The target is bacterial molybdopterin adenylyltransferase.

Target sequence: MSQSQPRAAIVTVSDRASRGEYEDRGGPGCEDYLRGVVTSPLEITRHIIPDGRESVADTLRELVAAQADLILVTGGTGPAPRDETPEGCFDVIEKELAGFGEEMRRASLREVPTAILSRQSAGIAGQSLIIMVPGKPSAIATCLDAVFAAVPYCLDLIGAAYLETDPARIAAFRPKAK

Starting minibinder sequence: SVKAALYYIIYFGEGEDGEIAEKILEKVDKGVTEEEIENFERLMEIYKDDIPGTEELVEEIKQ

All structures and binding outcomes described here are computed predictions, and none has been measured experimentally.

Gly13→Leu + Asp49→Glu is predicted to be severely damaging, and the starting sequence remains the working design. Both positions lie in binder loops, where Gly13 grazes target Gly135 and Lys136 and Asp49 has no lasting partner. Leucine may strain a turn suited to glycine, but the new complex is too uncertain to show this.

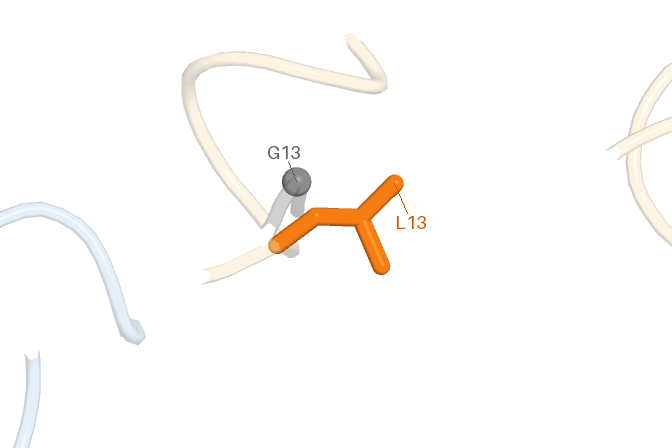
Gly13→Leu, with the old residue gray and the new orange; target residues, blue elsewhere, are too distant to be drawn. Dashes in these pictures mark polar contacts in a single prediction; only those that persist from model to model count as bonds in the text.

Phe12→Asp + Glu14→Met is strongly disfavored by the calculation and is discarded. Phe12, in the binder's first helix, rests against target Gly78, Leu117 and Ser118. The binder's loop residue Glu14 hydrogen-bonds to target Ser14 and Tyr22 and pairs with Arg16, although it lies near the like-charged Asp51. No reliable pose emerges, but burying a carboxylate in place of the phenyl ring is plausibly costly.

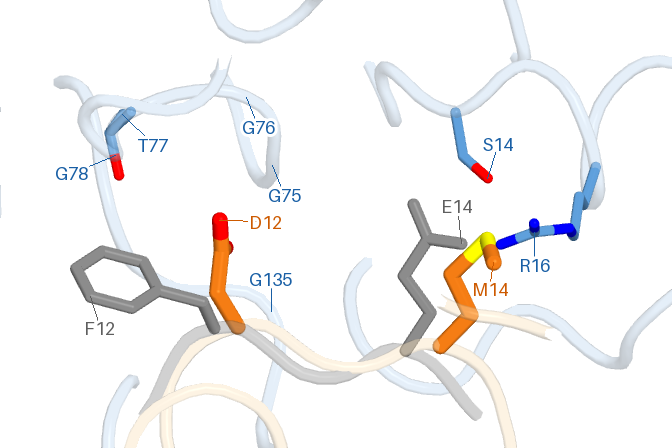
Phe12→Asp + Glu14→Met beside target Ser14, Arg16 and Gly75 to Gly78.

With Glu16→Asn + Glu22→Arg, the modelled interface deteriorates, so both glutamates stay. From the binder's second helix, Glu16 lies against target Arg25 and Glu22 forms a salt bridge with target Lys136. The new contacts are unresolved, though arginine facing lysine would be expected to turn attraction into repulsion.

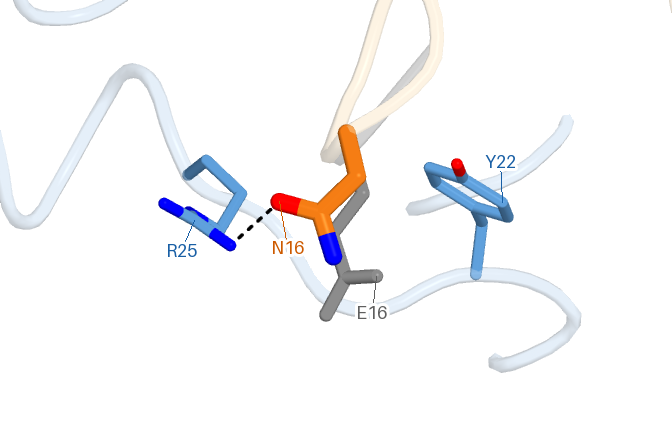
Glu16→Asn near target Tyr22 and Arg25.

Phe12→Ser + Glu14→Tyr is predicted to be highly damaging and is dropped. The binder cannot be placed with confidence. Serine is probably too small and polar to cover target Leu117 as phenylalanine does, while tyrosine brings a bulky ring to a loop position flanked by target charges. Either swap could be responsible.

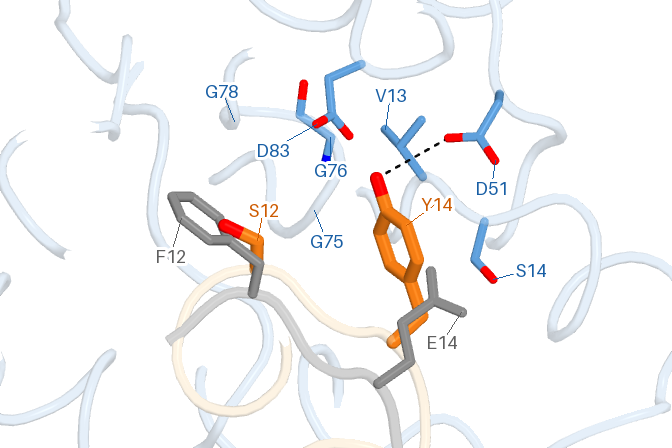
Phe12→Ser + Glu14→Tyr with target Val13, Ser14, Asp51, Gly78 and Asp83.

The calculation disfavors Tyr8→Ser + Glu14→Met, leaving the working design unchanged. Binder Tyr8, in the first helix, only brushes target Pro79, Ala80, Asp83 and Thr114. Methionine presumably gives up the polar contacts of Glu14 without offering a charge pair of its own, although there is no dependable structure to check.

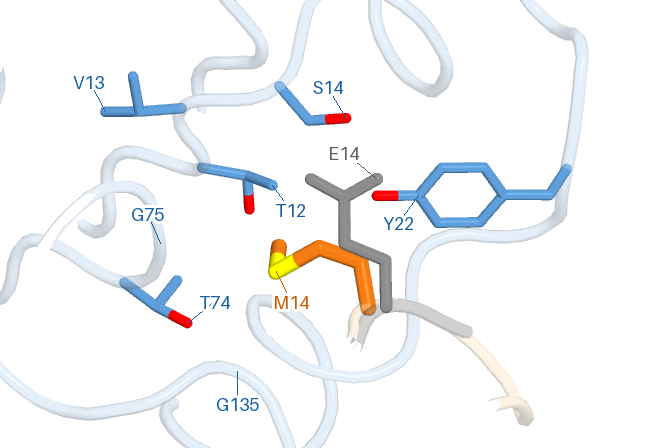
Glu14→Met among target Val13, Ser14, Tyr22 and Gly75.

Under Gly15→Ser + Asp49→Pro, the modelled interface deteriorates sharply, and neither swap is kept. Binder Gly15 sits in a loop that skims target Tyr22, Glu23 and Arg25, whereas Asp49 makes no persistent contact. These sparse contacts do not explain the loss of a defined pose, but both swaps restrict backbone freedom and might distort their loops.

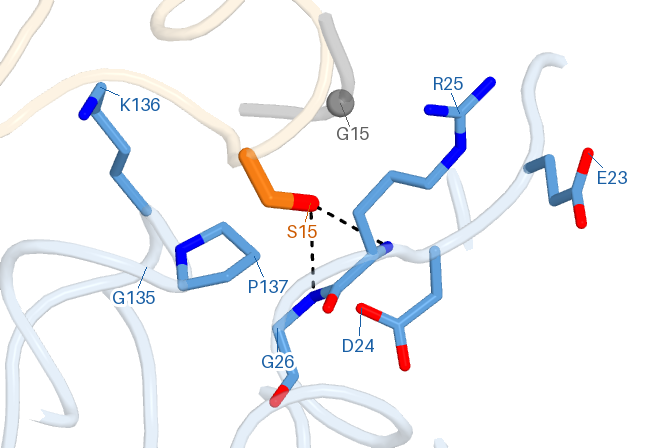
Gly15→Ser near target Glu23, Arg25 and Lys136.

Ile10→Tyr + Gly18→Glu + Ile46→Asp is predicted to be damaging and is set aside. In the binder's first three helices respectively, Ile10 meets target Val112, Gly18 just reaches target Lys136, and Ile46 leans on target Arg16. Tyrosine may fit poorly against the valine, or glutamate may crowd the space beside glycine, but the uncertain model cannot separate the three effects.

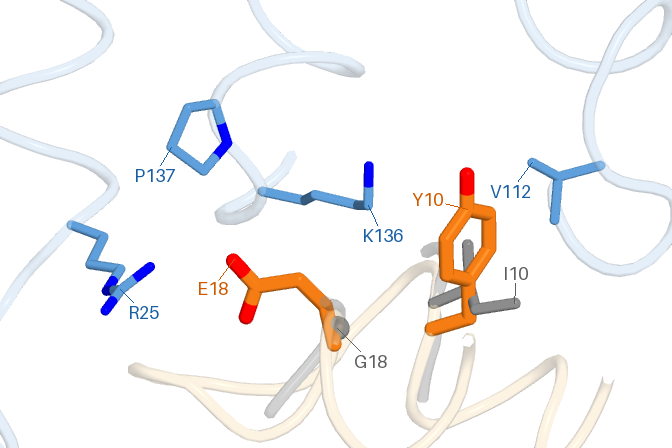
Ile10→Tyr + Gly18→Glu with target Arg25, Val112, Lys136 and Pro137.

Phe12→Met + Ile46→Val is heavily disfavored by the calculation and is not retained. Both swaps preserve hydrophobicity, yet no trustworthy complex results. The target surface around Gly78, Leu117 and Ser118 may need a flat, rigid ring, although shortening the side chain beside target Arg16 could also contribute.

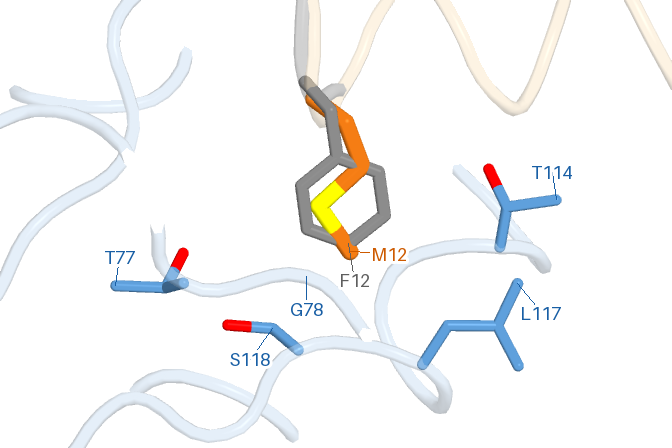
Phe12→Met beside target Gly78, Thr114, Leu117 and Ser118.

With Gly15→Asp + Ile46→Leu + Thr54→Ala, the modelled interface deteriorates greatly, and the working design stands. Binder Thr54, in the fourth helix, has no stable target contact, and leucine only reshapes the group next to target Arg16. Aspartate in the glycine loop near target Glu23 is a reasonable suspect, though the binder's placement is unresolved.

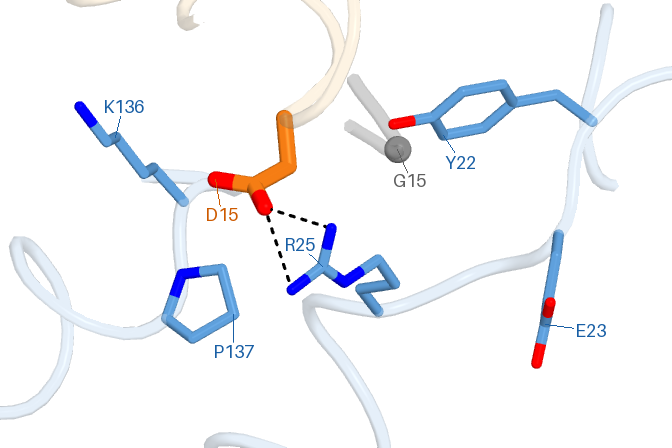
Gly15→Asp near target Tyr22, Glu23 and Arg25.

Tyr11→Trp + Glu19→Asp is predicted to be very damaging and is rejected. Binder Tyr11 extends from the first helix into a pocket that includes target Val112, Ala115 and Pro134, and hydrogen-bonds to Ser108 and Gln120. Binder Glu19, on the second helix, pairs with target Arg25 and touches Lys136. Without a credible pose, one can only infer that tryptophan is too bulky or aspartate too short.

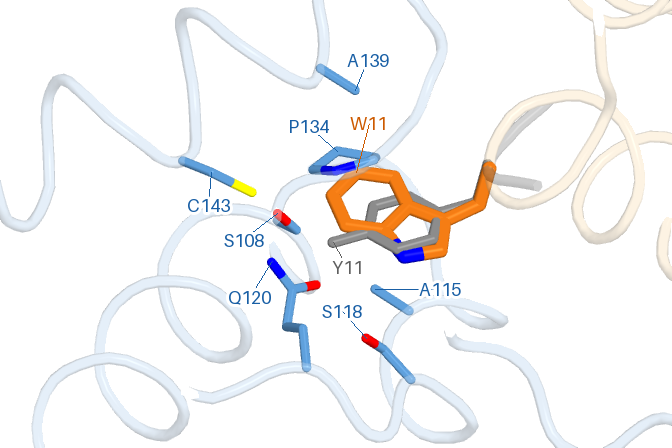
Tyr11→Trp among target Ser108, Ala115, Gln120 and Pro134.

The calculation strongly disfavors Glu14→Asp + Asp50→Phe, which goes no further. The new geometry is unclear. Aspartate keeps a negative charge near target Asp51 while perhaps falling short of glutamate's hydrogen-bond partners. Phenylalanine replaces a small binder loop residue lying against target Ala80 and may be hard to accommodate.

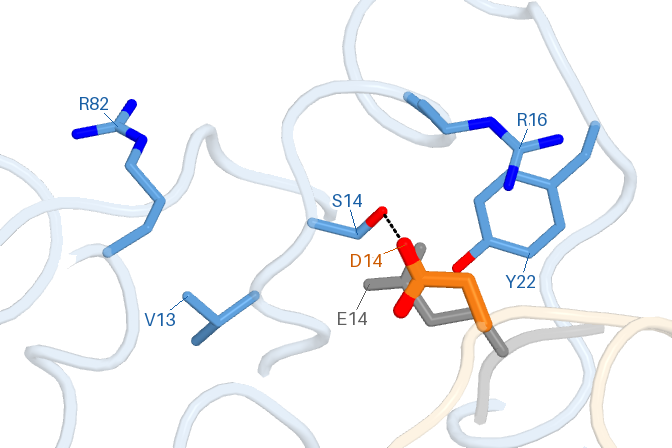
Glu14→Asp beside target Ser14, Arg16 and Tyr22.

Gly15→Asp + Gly18→Ser + Asn39→Glu is predicted to be severely damaging and is also discarded. Binder Asn39, in the third helix, does not consistently reach the target. The other swaps add side chains where the binder passes target Glu23 and Lys136, so crowding or loop strain could explain why no clear binding mode is found.

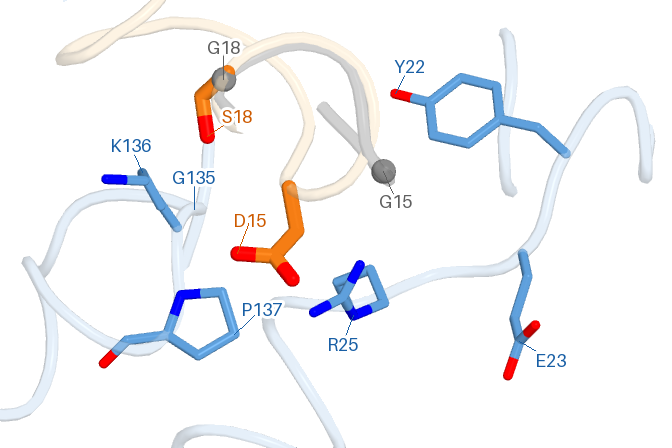
Gly15→Asp + Gly18→Ser, laid onto the earlier design's pose, with target Tyr22, Glu23, Arg25 and Lys136.

For Gly15→Asp + Asp50→Ser, the modelled interface deteriorates steeply, and the working design is unaltered. Serine may change the contact with target Ala80, but the pose is again indeterminate. Every design replacing binder Gly15 has fared much worse, which suggests that the loop needs glycine, although no swap there is tested alone.

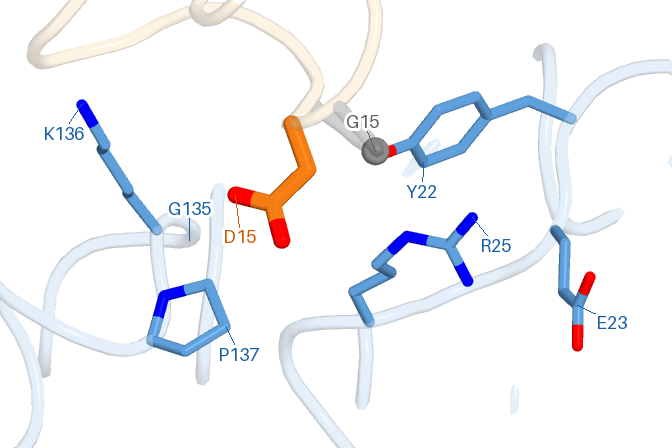
Gly15→Asp with target Tyr22, Glu23, Arg25 and Gly135 to Pro137.

Glu14→Asp + Glu22→Lys is strongly disfavored by the calculation and is not adopted. No reliable contacts can be read, but the chemistry suggests that the shortened acid still conflicts with target Asp51, while the salt bridge to target Lys136 gives way to facing positive charges.

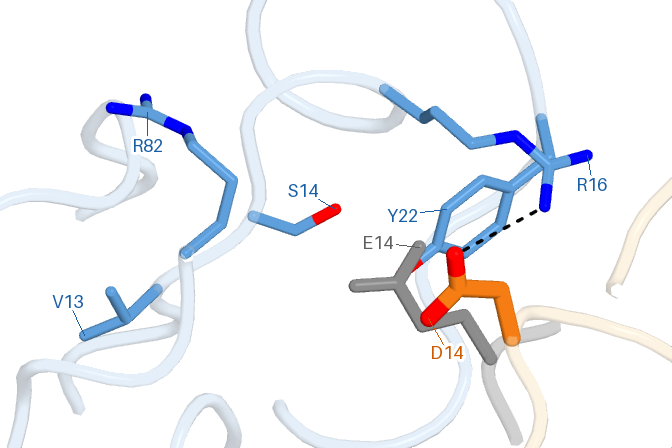
Glu14→Asp near target Val13, Ser14, Arg16, Tyr22 and Arg82.

Glu14→Lys + Asp50→Glu is predicted to be advantageous and becomes the working design. Binder position 14 gives up its bonds to target Ser14, Tyr22 and Arg16. The lysine instead hydrogen-bonds to the backbone of target Val13 and forms a salt bridge with Asp51, turning a likely repulsion into an attraction. Binder Glu50 keeps the contact with target Ala80 but approaches the like-charged Asp83. The charge reversal therefore seems the likelier source of the gain, though the swaps are not tested separately.

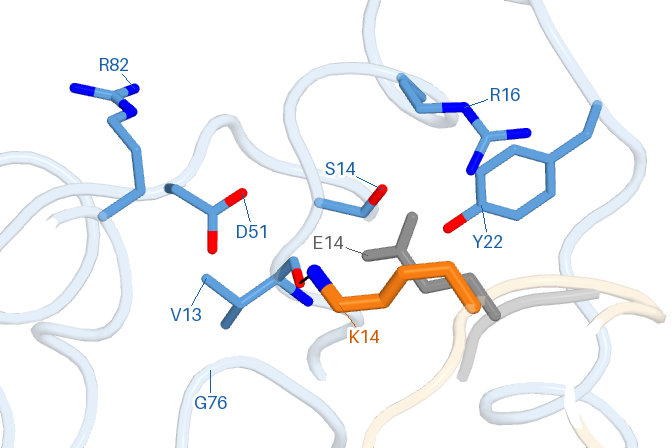
Glu14→Lys with target Val13, Ser14, Arg16, Tyr22 and Asp51.

With Lys14→Arg + Glu16→Gln, the modelled interface improves, and both swaps are carried forward. Binder Arg14 retains the bonds to target Val13 and Asp51, adds a salbridge to Asp83 and lies against Tyr22. Its broad guanidinium group plausibly spans this acidic site better than lysine's amine. Binder Gln16 still touches target Arg25 but loses the salt bridge, so that charge pair appears dispensable here. Elsewhere, binder Phe12 gains contact with target Thr114.

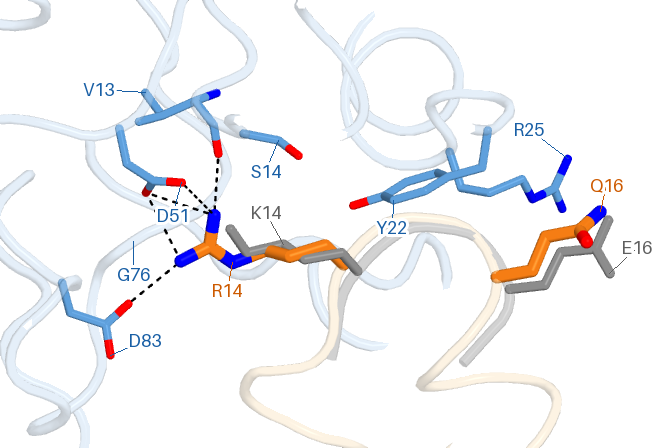
Lys14→Arg + Glu16→Gln among target Val13, Tyr22, Arg25, Asp51 and Asp83.

Tyr11→Met + Asp17→Thr + Ile46→Asp is favored by the calculation and enters the working design. Binder Met11 stays against target Ser108, Val112, Ala115 and Pro134, without tyrosine's hydrogen bonds or its contact with Ser118, suggesting that nonpolar filling suffices in this pocket. In the binder's second helix, Thr17 trades a salt bridge with target Arg16 for contact with Tyr22. Where Ile46 had come to touch target Arg16 only lightly, Asp46 nestles against both Arg16 and Tyr22, making a backbone hydrogen bond with the former and also hydrogen-bonding to the latter.

Nearby, binder Gln16 leaves target Arg25 to hydrogen-bond with the backbone of Glu23, and binder Glu19 reaches target Pro137. Ile46→Asp also appeared in a disfavored design, so its value may depend on the accompanying swaps or may have been masked there.

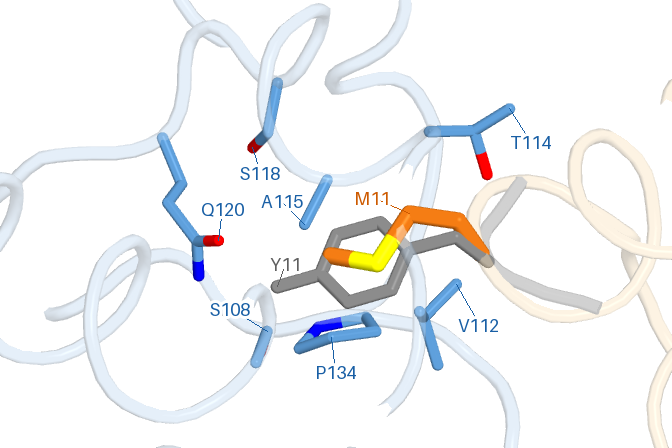
Tyr11→Met among target Ser108, Val112, Ala115 and Pro134.

This last design is the best overall and is predicted to be far better than the start. It carries Tyr11→Met + Glu14→Arg + Glu16→Gln + Asp17→Thr + Ile46→Asp + Asp50→Glu.

Final sequence: SVKAALYYIIMFGRGQTGEIAEKILEKVDKGVTEEEIENFERLMEDYKDEIPGTEELVEEIKQ

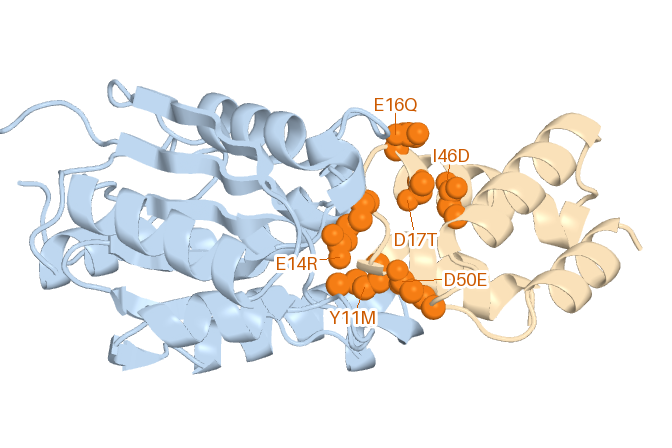
The whole final complex, with the target pale blue, the binder pale orange and side chains that differ from the start as orange spheres.

The predictions favor a binder whose first helix presents a hydrophobic face: Tyr7 along target Val112 to Thr114, Ile10 against Val112, methionine at position 11 in the pocket by Ala115 and Pro134, and phenylalanine at 12 over Gly78 and Leu117. In the following loop they favor a long cation at 14, with arginine reaching target Asp51 and Asp83, and glycine at 15. Binder glutamates at 19 and 22 complement target Arg25 and Lys136, while the polar Gln16, Thr17 and Asp46 engage the target patch formed by Arg16, Tyr22 and Glu23.

The disfavored designs include those that replace binder Phe12, Gly13 or Gly15, place tryptophan at 11, put aspartate or a neutral residue at 14, or make position 22 positive. Because every swap is tested alongside others, these preferences remain inferences about individual positions.